Scientist: How does a nanobody grip exposed strands where acidic side chains sit among greasy ones? That is the problem posed by this DUF5666 domain-containing protein from Chloroflexota.

Target: MALILFQFAVLSCAKAMTDSDLGIDRGLVSEVSALSLTTVNWFEIEAEAGTVIRFRAEGSLGEFTPSHLRQHMITGEPVLVSFVIRKGEKIAIEVEDSSLP

Starting nanobody, numbered sequentially: QVQLQESGGGLVQAGGSLRLSCAKSGRSSGRNIMGWFRQAPGKEREFVAAITGLGVLTNYADSVKGRFTILRDKGMNTAYLQMNSLEPEDTAVYYCAALEAGYTIGSGGFFWGQGTQVTVSS

In silico complex, binder last:
């Protein structure tokens, strides 16, 4: 069922889905898992109120290599993570520095 | 407060083109996912297109795919909707939207512009 062009993962509600649900979260990097020096497997952020959110990576996150994400853990500088949801998982699409304090 | 100001709407013949612009200003947690929605008379507001903060991902409603292109300037505070091959069915008020951190398009959590009218005549 939920497969065609597969950005629409959800119910058959006529106006509900346009693609896999796209979102953005902000937080402090708290854990990083790497597949290689340049390829992130998954990472976690701690959002406001202490909620931990895991993201899987399915490809390059640009400048946000595993070491860059770990640098954010050390410095405490927050990130913004844009993601899509697939099969209940958040897949990171892009990561950037958060510009607000 | 994020503030959004649309421009570029107007009247155009079927088959024509328009480019909408949306300027984002005010304080936010960073660059937002920006997008466009539209509302025809008597219908619910519907998704048209979205672009991520760095522009890595763009997404479109099926009804506009191949005809509309969403773009974002390098300053990251202006989004554009290039609308080509316009049809009378594209007639609507077009709203710029910015998604707040902690939300998805499906869950809501948008800041909205005031809307700009696009009218496509046959």
């Amino acid at each position: 069922m939920a497969l065609i062009l597969f950005q629409f993962a959800v119910l058959s509600c006529a106006k509900a889905m346009t693609d896999s649900d796209l979102g953005i979260d902000r937080g402090l990097v708290s854990e990083v898992s790497a597949l290689s020096l340049t390829t992130v497997n998954w990472f976690e952020i701690e959002a406001e109120a202490g909620t931990v959110i895991r993201f899987r990576a399915e490809g390059s996150l640009g400048e946000f290599t595993p070491s860059h994400l770990r640098q954010h853990m050390i410095t405490g500088e927050p990130v913004l993570v844009s993601f899509v949801i697939r099969k209940g998982e958040k897949i990171a699409i892009e990561v950037e520095d958060s510009s607000l304090p | 407060q994020v503030q959004l100001q649309e421009s570029g709407g107007g009247l155009v013949q079927a088959g024509g083109s328009l480019r909408l612009s949306c300027a984002k200003s005010g304080r936010s947690s960073g660059r937002n996912i920006m997008g466009w929605f539209r509302q025809a008379p008597g219908k619910e507001r519907e998704f048209v297109a979205a672009i991520t903060g760095l522009g890595v991902l763009t997404n479109y409603a099926d009804s506009v795919k191949g005809r509309f292109t969403i773009l974002r300037d390098k300053g990251m505070n202006t989004a554009y909707l290039q609308m080509n091959s316009l049809e009378p069915e594209d007639t609507a008020v077009y709203y710029c939207a910015a998604l707040e951190a902690g939300y998805t398009i499906g869950s809501g959590g948008f800041f909205w512009g005031q809307g700009t009218q696009v009218t496509v005549s046959s």

Colleague: It must cover the hydrocarbon while giving polar groups partners. Initially, CDR3 pairs with the backbone of target Leu22 and Ile24, CDR2 surrounds target Glu94, and CDR1 reaches target Glu96 and Ser98. However believable, these structures and outcomes are computed, not measured.

Scientist: The first trial changes glycine 53 to glutamine and leucine 54 to arginine, in CDR2.

Colleague: The pair scores level with the starting design, which remains the current lead. Gln53 hydrogen-bonds to target Ser82, and Arg54 forms salt bridges with target Glu63 and Glu96. Both keep their backbone bonds to Glu94. The cost of stripping water from polar groups may offset the additions.

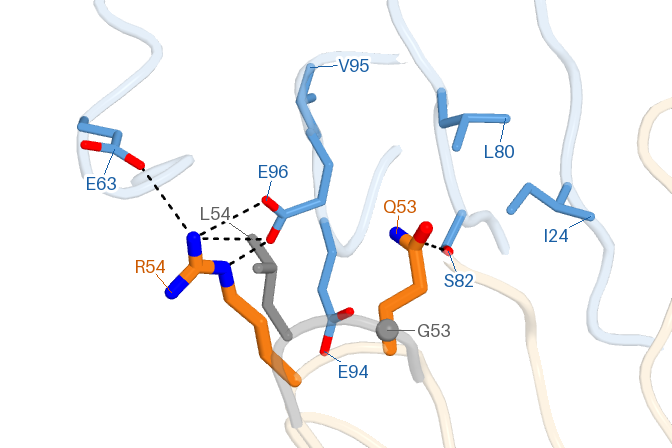
Glycine 53 to glutamine and leucine 54 to arginine near target Ser82, Glu94 and Glu96, with old side chains gray, new ones orange and target residues blue. Throughout, dashed lines are the polar contacts of just the one model drawn; the description keeps to bonds found in a majority of the models.

Scientist: What about glutamate 100 to arginine, in CDR3?

Colleague: It is predicted to be tolerated, without gain. Either side chain only grazes target Ile24, so the charge probably matters little.

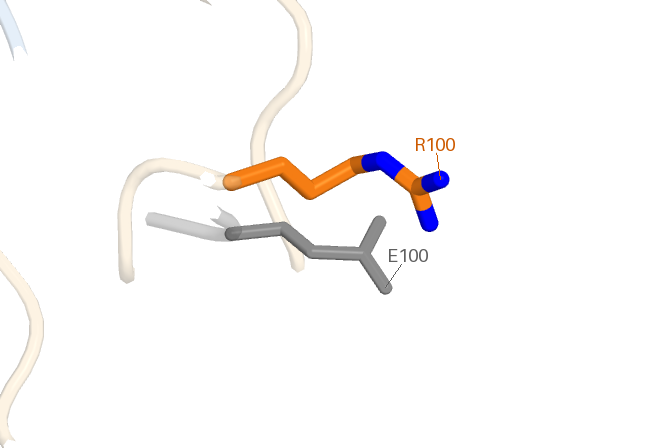
Glutamate 100 to arginine, with no target residue near enough to draw.

Scientist: And glycine 30 to isoleucine in CDR1, with isoleucine 105 to leucine in CDR3?

Colleague: The score hardly moves. Position 30 goes from faint contact to nothing steady. Leu105 loses a backbone bond to target Asp21 but preserves the pairing and packing with target Leu22.

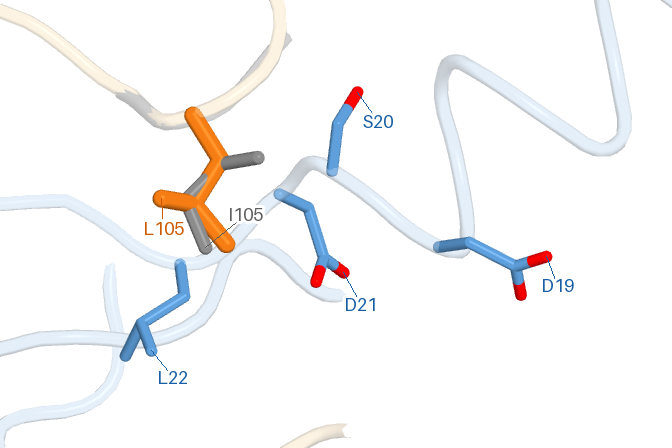
Isoleucine 105 to leucine beside target Asp21 and Leu22.

Scientist: Serine 29 to aspartate, in CDR1?

Colleague: That scores above the starting design and becomes the current lead. Ser29 offered a backbone bond to target Ser98. Asp29 forms a salt bridge with target Arg26, hydrogen-bonds to Ser98 and the Ser99 backbone, and rests against Leu80 and Leu100. The carboxylate seems to suit this basic spot. Binder Gly30 also gains a backbone bond to target Ser99.

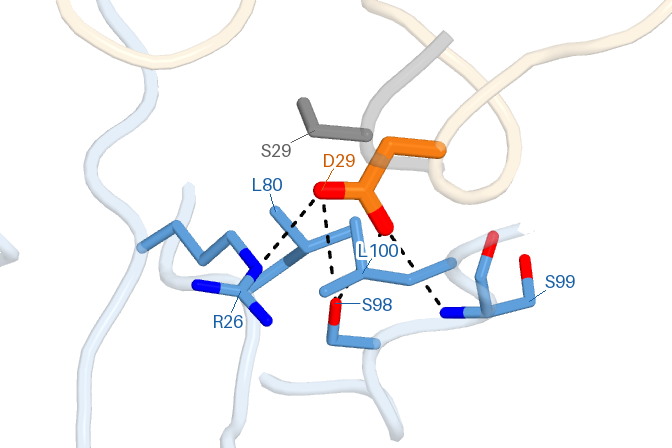
Serine 29 to aspartate among target Arg26, Ser98 and Ser99.

Scientist: How does leucine 57 to tryptophan fare in CDR2?

Colleague: It scores far below the current lead. Leu57 lay against target Leu22 and Ile93. The indole keeps Ile93 but trades Leu22 for Met17, and binder Val56 loses its hold on Ile93. Leucine apparently fits this hydrophobic patch better.

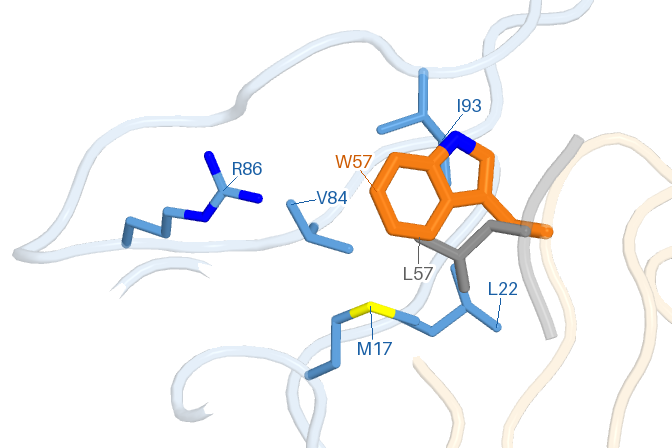
Leucine 57 to tryptophan near target Met17, Leu22 and Ile93.

Scientist: Suppose we change glycine 30 to valine and, in CDR2, glycine 55 to tyrosine.

Colleague: Together they are predicted to be damaging. Gly30 loses its backbone bond to target Ser99, and Gly55 its bond to target Glu94. The replacements merely brush those residues, and either loss could matter.

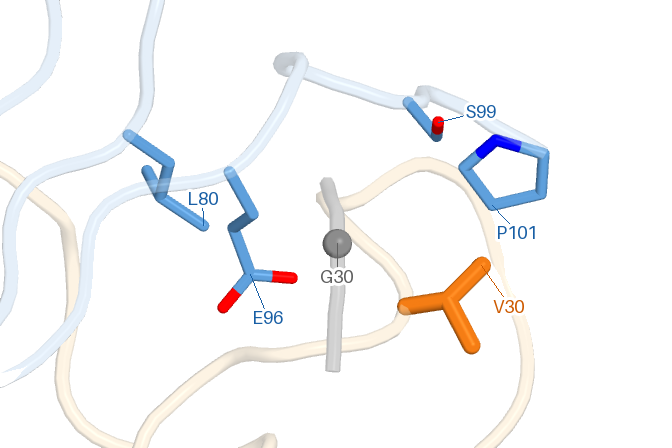
Glycine 30 to valine near target Glu96 and Ser99.

Scientist: Glycine 30 to tyrosine, with alanine 101 to asparagine in CDR3?

Colleague: This trial scores below the current lead. Asn101 settles against target Arg26, which alanine only skimmed, but position 30 loses its bond to target Ser99 and Asp29 its bond to target Ser98. Disturbing that network might explain it, since isoleucine was tolerated at 30 before the network formed.

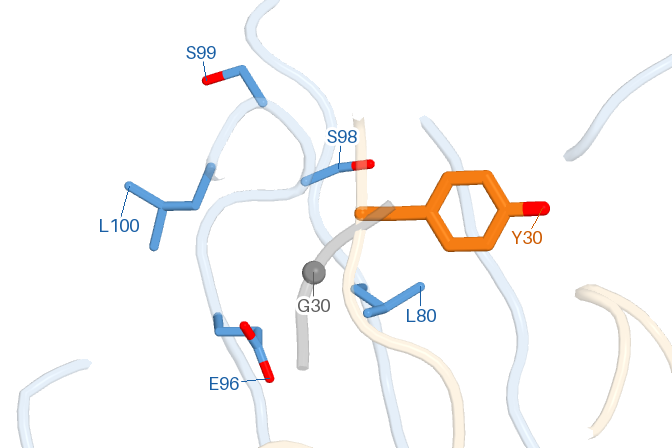
Glycine 30 to tyrosine near target Leu80, Ser98 and Ser99.

Scientist: Take glycine 55 to glutamine with glycine 102 to isoleucine, in CDR3.

Colleague: The combination is predicted to be severely damaging, and no reliable binding arrangement emerges. Gly55 bonded to target Glu94, and Gly102 paired with the backbone of target Ile24. Side chains might obstruct such close approaches, but neither mutation can be singled out.

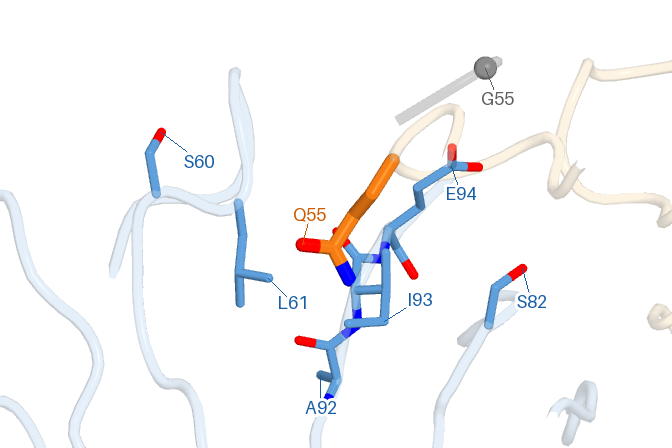
Glycine 55 to glutamine, overlaid on the earlier design's pose, near target Ile93 and Glu94.

Scientist: What of alanine 50 to serine in CDR2, plus isoleucine 105 to valine?

Colleague: They score below the current lead. Position 50 still just grazes target Leu22. Val105 keeps its pairing and packing there and adds target Asp19, but binder Leu57 loses touch with Leu22. Poorer coverage of that leucine may be the cost.

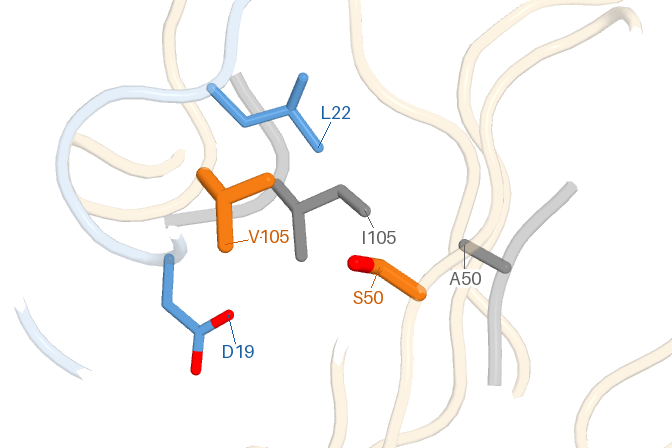
Alanine 50 to serine and isoleucine 105 to valine beside target Asp19 and Leu22.

Scientist: Within CDR2, threonine 52 to asparagine and valine 56 to glutamine?

Colleague: The prediction is that they are damaging. Asn52 still hydrogen-bonds to target Glu94 but lacks threonine's packing on it and on Leu22. Gln56 gives up valine's contact with target Ile93 and its backbone bond to Glu94. Binder Gly30 and Gly55 lose bonds too, suggesting a looser fit.

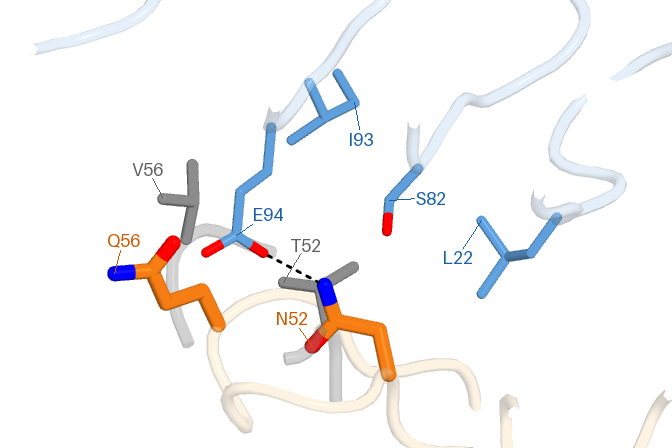
Threonine 52 to asparagine and valine 56 to glutamine near target Leu22, Ile93 and Glu94.

Scientist: And glycine 53 to tryptophan, with isoleucine 105 to valine?

Colleague: That falls far below the current lead. Trp53 spreads over target Ile24, Leu80, Ser82 and their neighbours, but loses glycine's backbone bond to Glu94. The nanobody shifts, and Thr52 leaves target Leu22. Val105 keeps its contacts. Since glutamine was tolerated at 53, the indole may be too bulky, though valine could contribute.

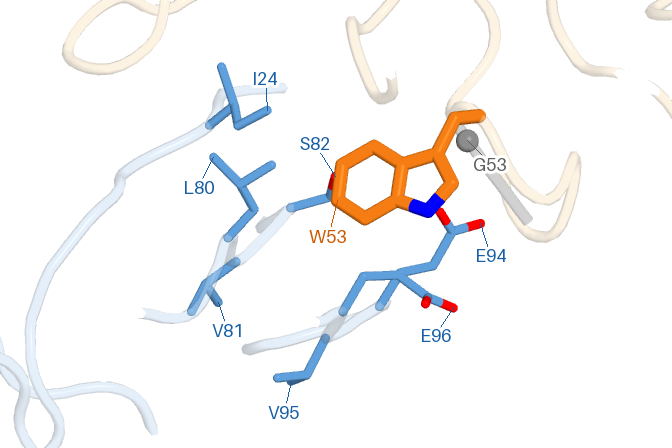
Glycine 53 to tryptophan among target Ile24, Leu80, Ser82 and Glu94.

Scientist: Arginine 31 to asparagine, in CDR1?

Colleague: It is predicted to be tolerated, leaving the current lead in place. A neutral hydrogen bond replaces the salt bridge to target Glu96, so that charge pair appears dispensable.

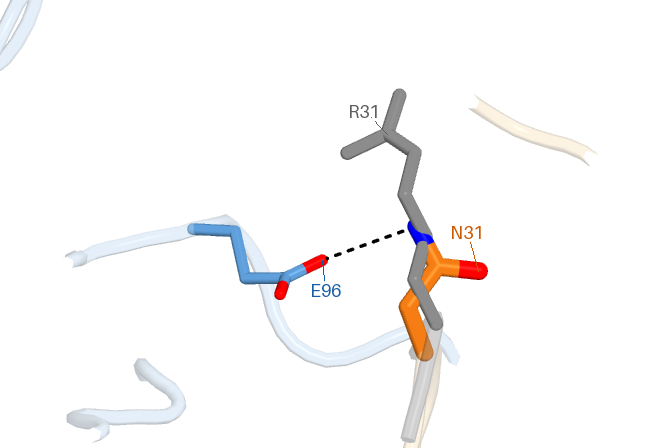
Arginine 31 to asparagine beside target Glu96.

Scientist: How about arginine 27 to leucine in CDR1, with leucine 54 to histidine?

Colleague: They score about even with the current lead. Position 27 stays peripheral, and His54 keeps leucine's packing and backbone bond with target Glu94. That bond survives with leucine, arginine or histidine, which may explain the latitude.

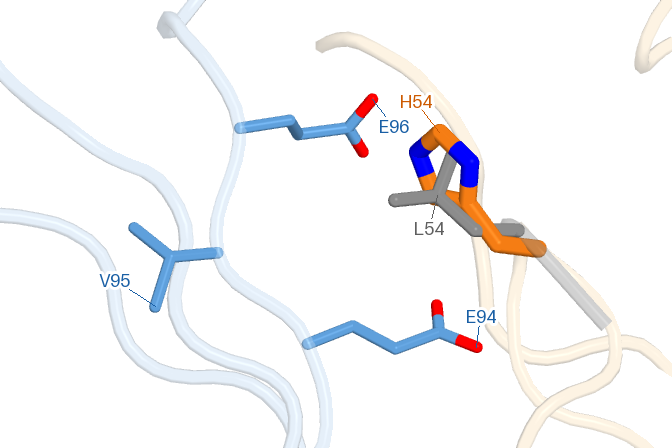
Leucine 54 to histidine near target Glu94 and Glu96.

Scientist: Threonine 52 to tyrosine, alone?

Colleague: It scores far below the current lead, with no dependable placement on the target. Threonine both touched target Leu22 and hydrogen-bonded to Glu94. An aromatic ring probably cannot fit that space.

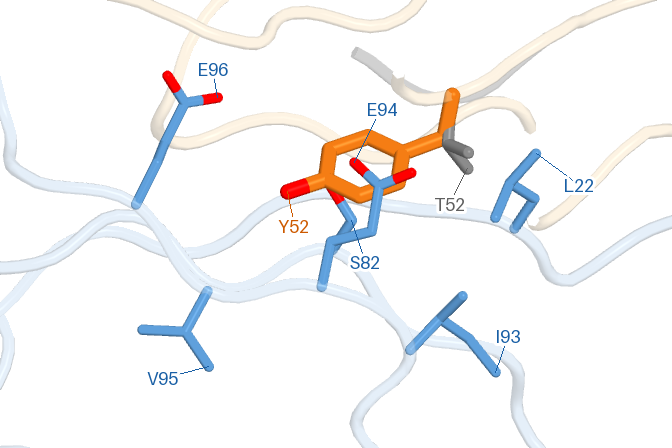
Threonine 52 to tyrosine, overlaid on the earlier design's pose, near target Leu22 and Glu94.

Scientist: Consider serine 28 to isoleucine in CDR1, with valine 56 to arginine.

Colleague: The pair is predicted to be advantageous and becomes the current lead. Like serine, Ile28 only brushes the target. Arg56 replaces valine's packing on target Ile93 with a hydrogen bond to its backbone and, unlike glutamine, keeps the backbone bond to Glu94. Arginine looks the likelier contributor, but this trial cannot separate them.

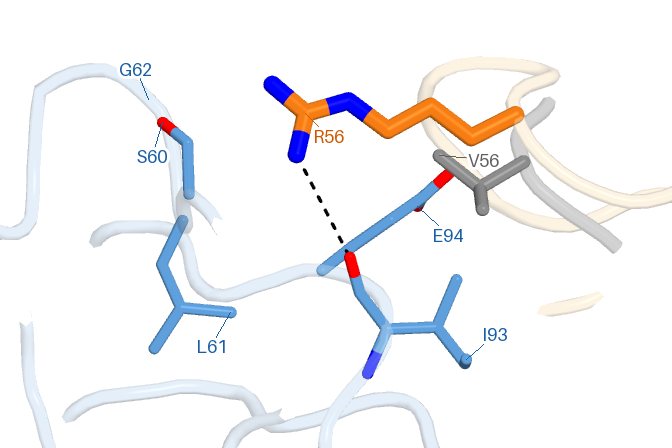
Valine 56 to arginine near target Ser60, Ile93 and Glu94.

Scientist: What happens with arginine 31 to tyrosine and, in CDR3, glycine 106 to serine?

Colleague: This scores above the current lead and replaces it. Gly106 only skimmed target Cys13 and Ala14, whereas Ser106 bonds to target Asp21 through backbone and hydroxyl. Tyr31 gives up the salt bridge and has no steady contact, but binder Asn32 now hydrogen-bonds to target Glu96. Either mutation may help, even though Gly30 loses its bond to target Ser99.

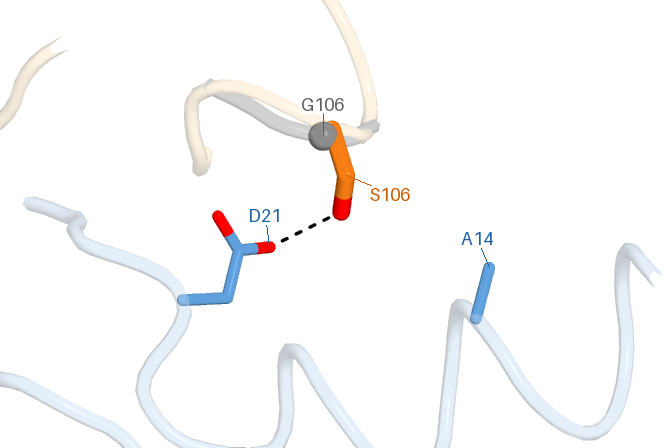
Glycine 106 to serine near target Ala14 and Asp21.

Scientist: Glycine 55 to leucine, with leucine 57 to tryptophan?

Colleague: They are predicted to be damaging. Leu55 keeps the backbone bond to target Glu94, while Trp57 retains target Leu22 and Ile93 and adds Val84. These contacts don't explain the drop, although tryptophan also fared badly alone.

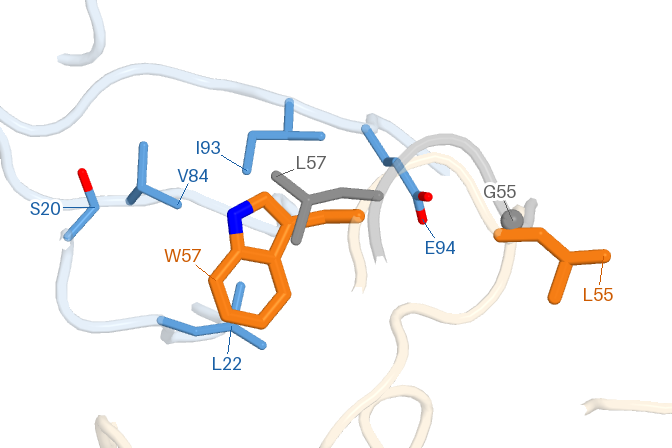
Glycine 55 to leucine and leucine 57 to tryptophan near target Leu22, Val84, Ile93 and Glu94.

Scientist: Which design comes out best?

Colleague: The one carrying Ile28, Asp29, Tyr31, Arg56 and Ser106. It scores far above the start, with a confidently predicted interface.

Final nanobody: QVQLQESGGGLVQAGGSLRLSCAKSGRIDGYNIMGWFRQAPGKEREFVAAITGLGRLTNYADSVKGRFTILRDKGMNTAYLQMNSLEPEDTAVYYCAALEAGYTISSGGFFWGQGTQVTVSS

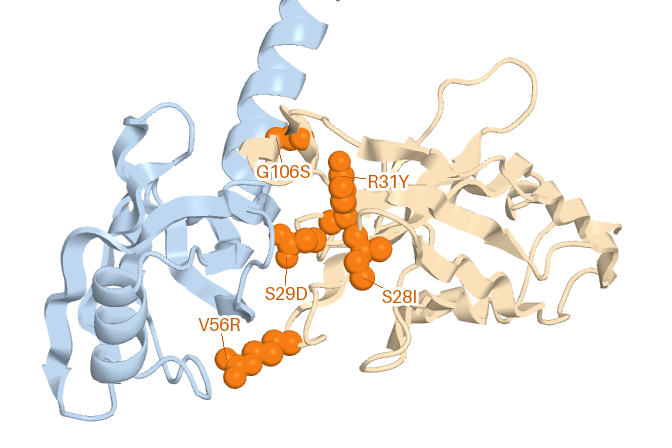
The final complex, with the target pale blue, the binder pale orange and side chains that differ from the start as orange spheres.

Scientist: So what does this target want from a binder?

Colleague: The predictions favor CDR3 backbone pairing with target Leu22 and Ile24 through Gly102, Tyr103 and Ile105, and CDR2 backbone bonds around target Glu94. They favor compact Thr52 and aliphatic Ile33 and Leu57 against target Leu22, and a carboxylate at binder 29 facing target Arg26. Arg56 reaching the target backbone and a hydroxyl at 106 facing target Asp21 also look useful, though each arrived with another mutation.

Binder positions 31, 54 and 100 appear permissive. The predictions argue against large aromatics at 52, 57 and probably 53 and, less certainly, against shortening Ile105 or replacing glycines 30, 55 and 102.